Researcher: How does a small helical binder cover a greasy patch while accommodating the polar groups at its edge? Our target, an SRPBCC family protein, presents helical isoleucines and phenylalanines beside threonines, a lysine and an arginine.

The target sequence is: MRLQRIVTVEKPLEKVFAYLSDFTTTTEWDPGTVRTVRTSGDGGFGTEYQNTSTFAGRQTELTYVVVDLVPNRHISLRGENKTVIANDTMTFREAGGKTEVTYTADFTFKGITRFIAPFLKPAFTRLGDEAETGMASALARL

The starting 82-residue minibinder is: FRGRALSPEDRRRLARFKRLFRLLARLFKRIDPDGDVDFYLDAMAEVLESPRDAERAARRLLRILREPYPEPVRAVEAELAR

Backbone model:
């Protein structure tokens, strides 16, 4: 299951990247995140985060690892728990004096949970819409 | 559908859904005892807007599981027939 959202903001790309590449800021901009804390690393490749989120009225936890990082271009994280893998990528580009952020989240469900996932599509759509709005608001305040 | 006035038919649908939901939860726990199956089943229930949609979704899930998990599903179907 894939979610993709694009947020455009009139802010310097480097400032936008510096904010969003620190995954702990999901606590500030993503309404679905209860908290994200860095548990290992300095923000570069291999940095680990523990994410606690709400989904459809319930809390879940994932361990995220930075798996790709090109400064001011993109960052990719792989989140995982026993039931799901989330591959998150943020790509940054300058377009017409604005910064365009493309957030792509790919969810792969494990085992029998794969059969529940189609029924959850409305909740994932809501998650994506709320995260888009939260990101736009936070970036506007940079 | 929580907290809304329910017709007699909708109350019967909700009762059938709750029974089926409990049986599905036991089936998932039997197949994947270490997974966070209760979380995802509860999430499915929360996105359903009516007792009709809830019962329909639960029955569809049972049908989908029949091919990959025939024996656990047959046990649920036998329990439902009692």
């Amino acid at each position: 299951m894939r979610l993709q959202r694009i947020v455009t903001v009139e802010k310097p790309l480097e400032k936008v990247f510096a904010y969003l590449s620190d995954f702990t800021t999901t606590t500030e901009w993503d309404p679905g995140t209860v908290r994200t804390v860095r548990t290992s690393g300095d923000g570069g490749f291999g940095t680990e985060y523990q994410n606690t989120s709400t989904f459809a009225g319930r809390q879940t936890e994932l361990t995220y690892v930075v798996v790709d990082l090109v400064p001011n271009r993109h960052i990719s994280l792989r989140g995982e728990n026993k039931t799901v893998i989330a591959n998150d990528t943020m790509t940054f580009r300058e377009a017409g004096g604005k910064t365009e952020v493309t957030y792509t989240a790919d969810f792969t469900f494990k085992g029998i949970t794969r059969f529940i996932a189609p029924f959850l599509k409305p909740a994932f759509t809501r998650l994506g819409d709320e995260a888009e709005t939260g990101m736009a608001s936070a970036l506007a305040r940079l | 559908f929580r907290g809304r006035a329910l017709s007699p038919e909708d109350r019967r649908r909700l009762a059938r859904f709750k029974r089926l939901f409990r049986l599905l939860a036991r089936l998932f726990k039997r197949i994947d005892p270490d997974g966070d199956v209760d979380f995802y089943l509860d999430a499915m229930a929360e996105v359903l807007e009516s007792p009709r949609d809830a019962e329909r979704a639960a029955r569809r899930l049972l049908r989908i599981l029949r091919e990959p998990y025939p024996e656990p599903v047959r046990a649920v179907e036998a329990e439902l027939a009692r």

Modeller: Every structure and binding outcome here is predicted, not measured. The binder's first helix meets target I112 and I116, its third lies against F115 and F119, and its second reaches from that hydrophobic patch to F55, R58 and T83. Each mutant is compared with the baseline, the best design so far.

Researcher: Might D to N at position 36 be expected to weaken binding?

Modeller: No, it should bind better, and it becomes the baseline. This loop aspartate grazes target T60 and T83, while asparagine grazes only T83. Removing the charge may help, but such faint contacts explain little.

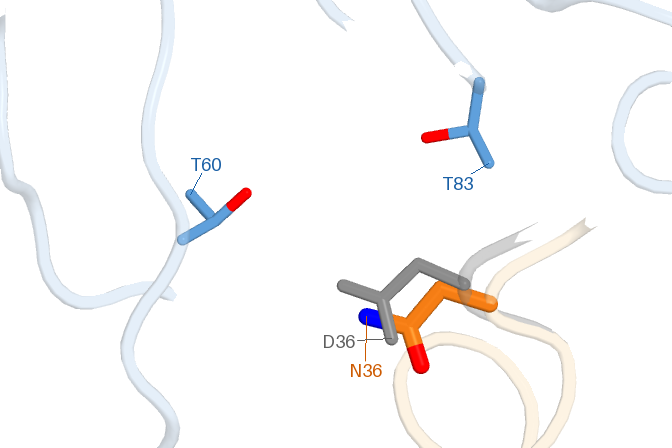
D to N at position 36 near target T60 and T83, with the old side chain gray, the new one orange and target residues blue. Dashes in these pictures mark polar contacts in a single prediction; the discussion ignores those that don't recur across predictions.

Researcher: Does Y to M at position 40 cost affinity?

Modeller: Yes, a loss is predicted. In helix 2, tyrosine hydrogen-bonds to target T83 and nestles against F109, T113, I116 and L120. Methionine keeps the hydrophobic neighbours and adds A117 but loses T83 entirely, suggesting that the ring and its hydroxyl matter.

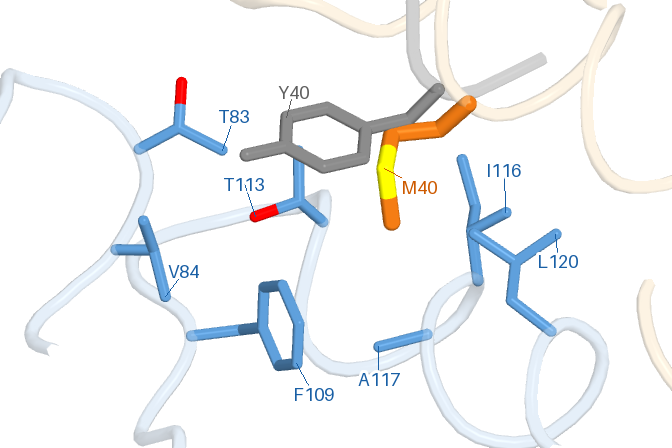
Y to M at position 40, among target T83, F109, T113, I116, A117 and L120.

Researcher: Which way does R to E at position 60 shift affinity?

Modeller: Likely neither way, so arginine stays. Both side chains rest against target F119 from helix 3. That contact probably uses their carbon stems, which would explain the tolerance of reversed charge.

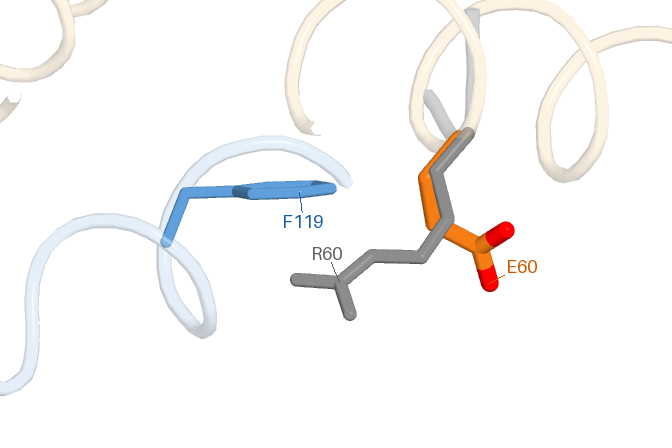
R to E at position 60, beside target F119.

Researcher: Is Y to L at position 40 expected to enhance or reduce affinity?

Modeller: It is expected to reduce it. Leucine retains target T113 and L120 but gives up tyrosine's contacts with T83, F109 and I116. Binder N36 picks up a hydrogen bond to T83, apparently too little compensation, and helix 1 loses contacts too.

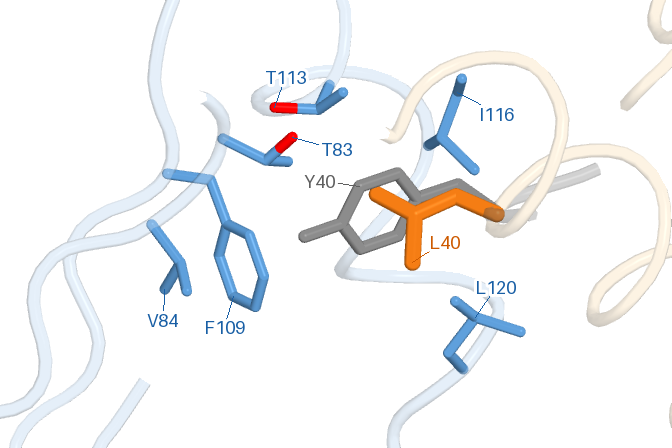
Y to L at position 40, with target T83, F109, T113, I116 and L120.

Researcher: What's the likely effect of D to P at position 42?

Modeller: Likely no real change, and aspartate stays. In helix 2, proline still touches target R58 but cannot form aspartate's salt bridge. New hydrogen bonds, from binder D32 to the target I112 backbone and from the binder G35 backbone to target T113, may offset that loss.

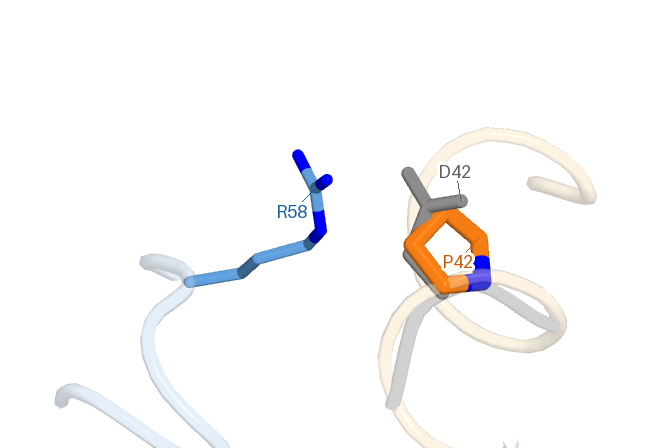
D to P at position 42, beside target R58.

Researcher: Might N to Q at position 36 give poorer binding?

Modeller: No, predicted binding is similar, so asparagine remains. The longer amide sits more firmly against target T83, and binder D34 gains a salt bridge to target K82. Meanwhile, helix 1 loses contacts with target I112 and I116, perhaps cancelling the gains.

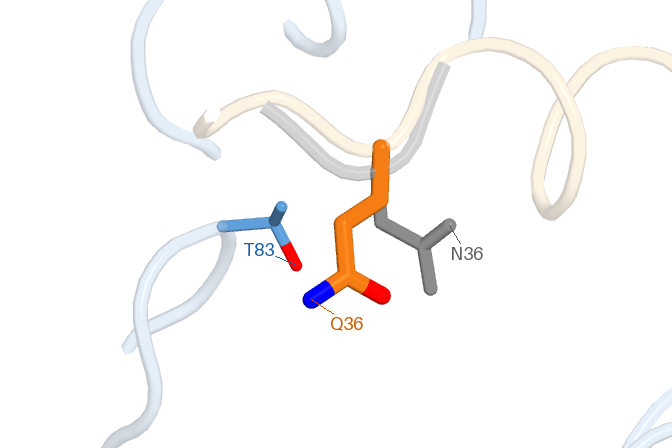
N to Q at position 36, near target T83.

Researcher: Does the mutant with L to V at position 41 lose affinity?

Modeller: Yes, computed affinity falls. Either residue touches target I116 from helix 2, but with valine, binder F28 loses I116, and binder I31 and D32 lose target I112. The shorter, branched side chain may support the neighbouring helix less well.

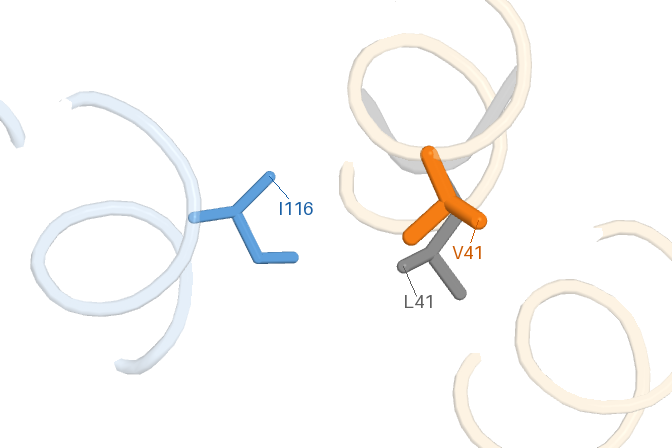
L to V at position 41, beside target I116.

Researcher: Predict how Y to E at position 40 shifts affinity.

Modeller: Downward; affinity likely drops. The mutant cannot be placed reliably, so its contacts are unknown. Plausibly, a carboxylate is costly to bury where tyrosine meets target F109, I116 and L120.

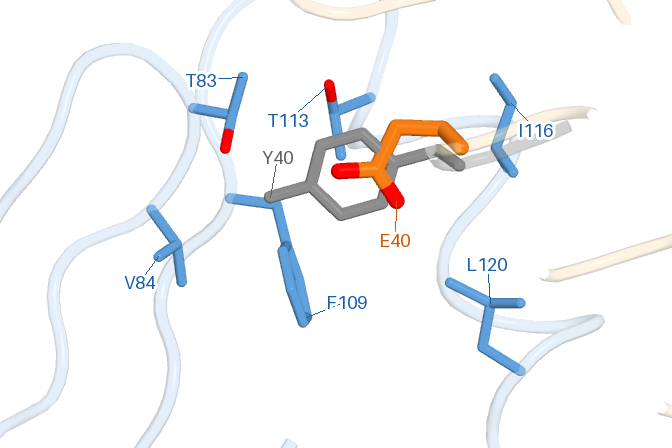
Y to E at position 40, among target T83, F109, T113, I116 and L120.

Researcher: Should A to L at position 43 enhance or reduce affinity?

Modeller: A reduction is expected. Alanine in helix 2 lies against target F55, and leucine finds no additional partner. The contacts don't explain the loss, though space may be tight.

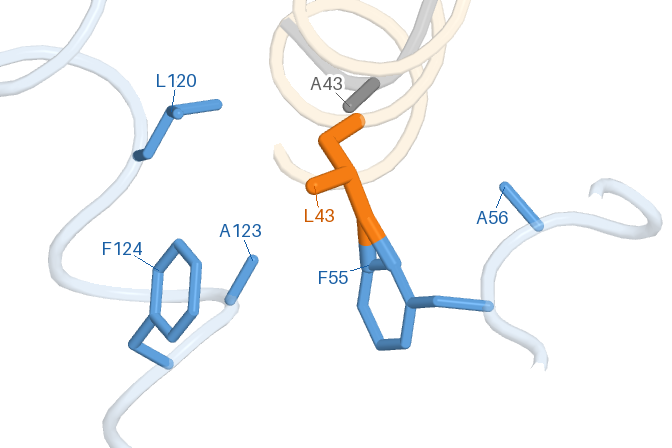
A to L at position 43, near target F55, A56, L120 and A123.

Researcher: What is L to T at position 61 likely to do?

Modeller: A large loss in binding is predicted. Leucine in helix 3 fits against target F115 and F119, whereas the mutant has no dependable bound arrangement. Smaller, polar threonine probably covers those rings poorly, and it is less suited to a helix.

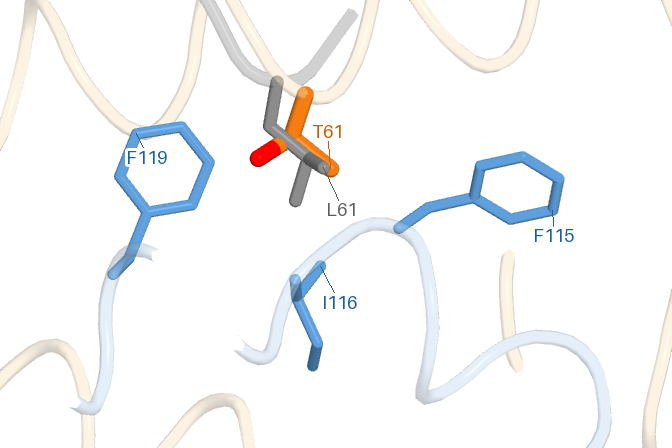
L to T at position 61, facing target F115, I116 and F119.

Researcher: Might M to F at position 44 weaken binding?

Modeller: No, stronger binding is expected, and this swap joins the baseline. Like methionine, phenylalanine contacts target I116 and F119, but its rigid ring may fit them more snugly. Along helix 2, binder A43 and V47 gain target L120, although binder L41 loses I116.

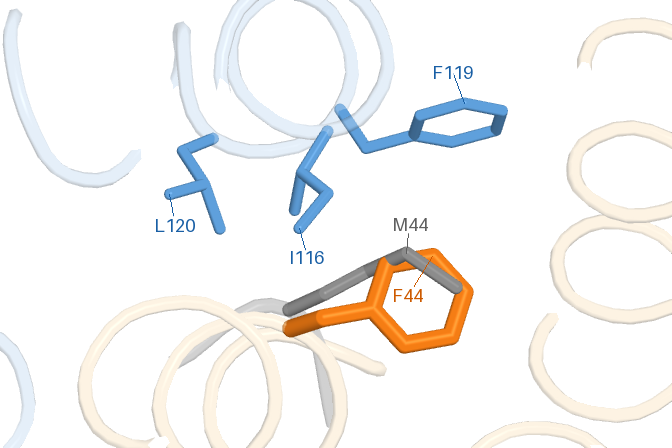
M to F at position 44, with target I116, F119 and L120.

Researcher: Is affinity lost with D to A at position 42?

Modeller: Yes, the predicted loss is large. Alanine cannot make aspartate's salt bridge to target R58, and no trustworthy pose emerges. Yet proline also lacks that bridge and is tolerated on an earlier baseline, so charge alone doesn't explain this.

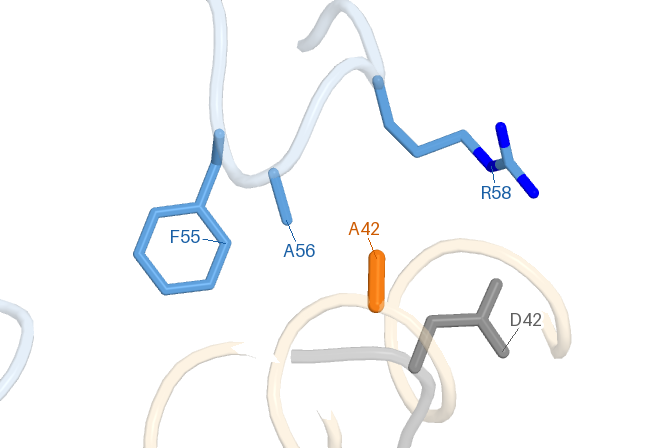
D to A at position 42, near target F55, A56 and R58.

Researcher: In which direction does A to Y at position 43 move affinity?

Modeller: Sharply downward, by prediction. Alanine now touches target F55 and L120, while the mutant's placement is uncertain. Taken with leucine's result, this suggests little room for bulk.

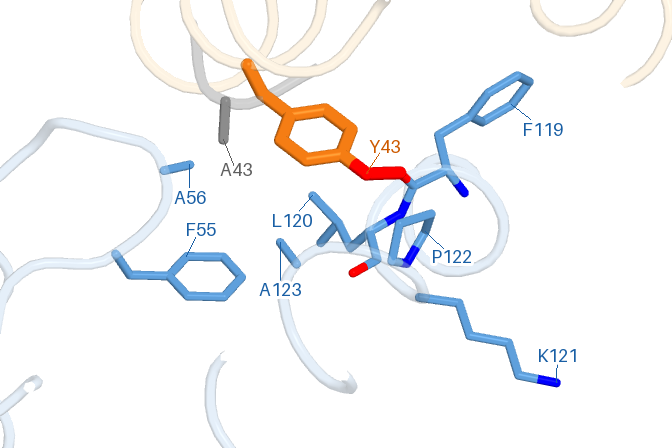
A to Y at position 43, among target F55, A56, F119, L120 and A123.

Researcher: Would V to I at position 37 be enhancing or reducing?

Modeller: It is expected to be neither, so valine stays. Isoleucine keeps the contact with target I112 and adds T113, but an extra carbon at the start of helix 2 seems to contribute little.

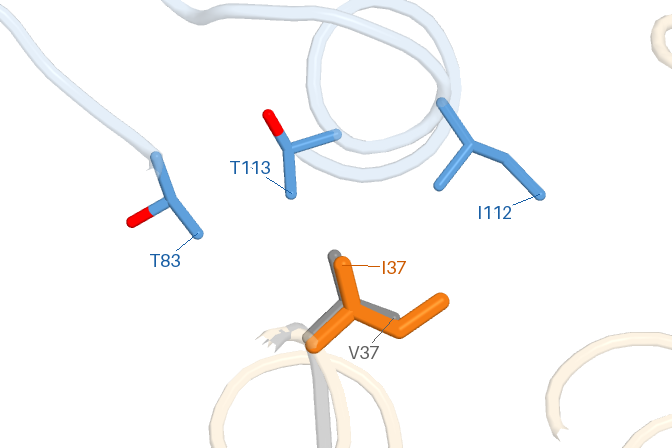
V to I at position 37, near target T83, I112 and T113.

Researcher: What's the likely effect of L to F at position 61?

Modeller: Likely a large loss in binding. Leucine's fit against target F115 and F119 gives way to an unreliable pose. Since threonine also fares badly, this position seems to need leucine's shape as well as its hydrophobicity.

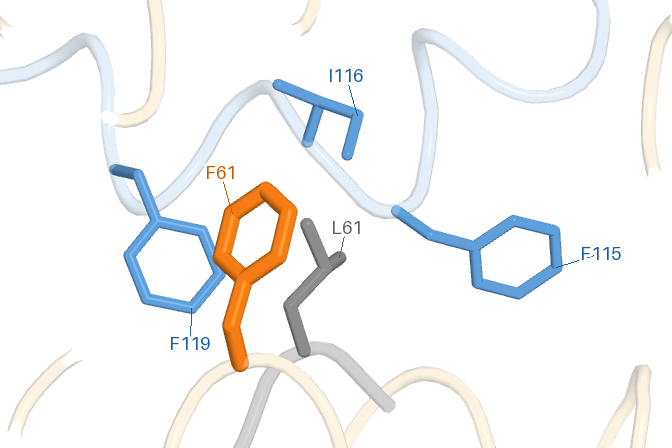
L to F at position 61, facing target F115, I116 and F119.

Researcher: Might the mutant with L to R at position 6 bind more poorly?

Modeller: No, it is predicted to bind better and becomes the baseline. Neither residue in this loop touches the target consistently, so contacts offer no explanation. An indirect effect on the binder's fold or surface is possible.

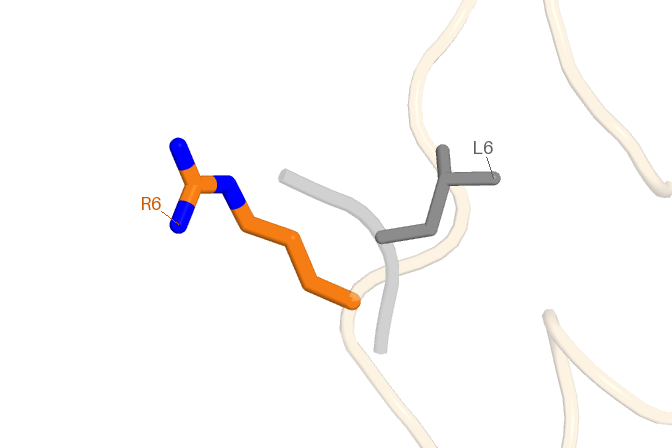
L to R at position 6, with no target residue close enough to draw.

Researcher: Does I to R at position 64 lower affinity?

Modeller: Yes, modelled affinity drops. Isoleucine in helix 3 spans target F115 and F119, while arginine keeps only F119. A charged side chain probably covers this aromatic patch less well, even though binder L41 and L61 gain target I116.

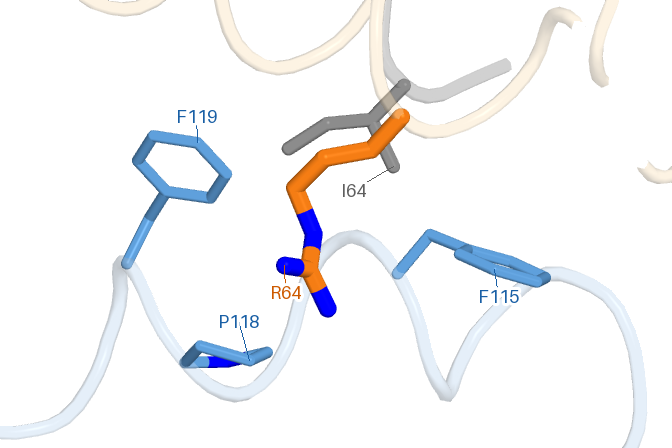
I to R at position 64, beside target F115, P118 and F119.

Researcher: Predict the direction for F to A at position 39.

Modeller: Upward; affinity likely rises, and the swap is kept. Phenylalanine in helix 2 touches target F55, R58 and T60, and alanine only R58. Binder Y40 trades target I116 for F55, binder V47 trades L120 for P122, and binder L61 gains I116. Removing the ring may let the helices settle more favorably.

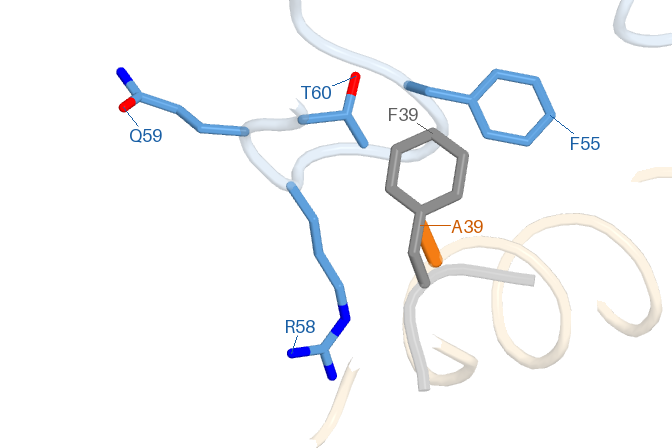
F to A at position 39, with target F55, R58, Q59 and T60.

Researcher: Is V to S at position 37 expected to raise or lower affinity?

Modeller: It is expected to lower it, so valine remains. Valine now only brushes target I112 and T113, and serine brushes those and I116. Elsewhere contacts shift both ways, with binder D38, V47 and L61 losing target R58, P122 and I116, respectively. The cost may therefore be indirect.

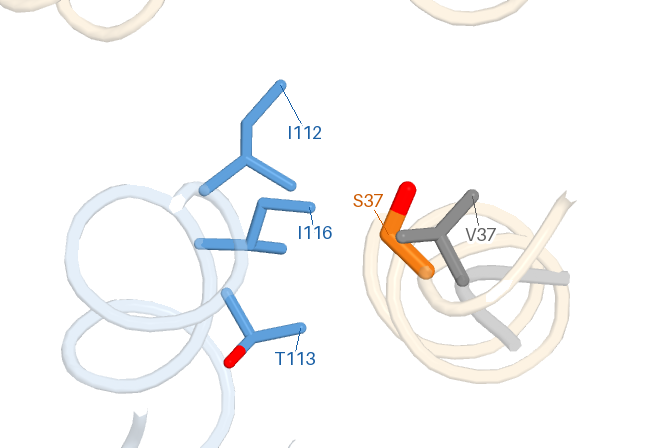
V to S at position 37, near target I112, T113 and I116.

Researcher: Which design is best overall?

Modeller: The one combining L to R at position 6, D to N at position 36, F to A at position 39 and M to F at position 44. It is predicted to bind far better than the start, with a confidently modelled interface.

Its sequence is: FRGRARSPEDRRRLARFKRLFRLLARLFKRIDPDGNVDAYLDAFAEVLESPRDAERAARRLLRILREPYPEPVRAVEAELAR

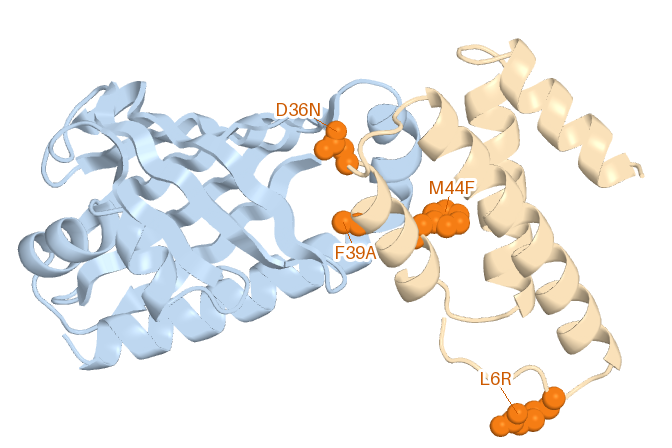
The final complex, with the target pale blue, the binder pale orange and side chains that differ from the start as orange spheres.

Researcher: What does this target want from a binder?

Modeller: The predictions favor well-fitted hydrophobic cover for target F115, I116 and F119: phenylalanine at binder position 44, leucine at 61 and isoleucine at 64, supported by leucine at 41. They favor tyrosine at 40, which combines hydrophobic packing with a hydrogen bond to target T83, and small alanines at 39 and 43, near target R58 and F55.

At the edge, they favor a neutral amide at binder position 36, valine or isoleucine at 37, and aspartate at 42 facing target R58, though proline is tolerated there. Arginine at 6 helps for unclear reasons. They argue against bulk at 43, serine at 37, valine at 41, alanine at 42, threonine or phenylalanine at 61, and charge at 40 or 64.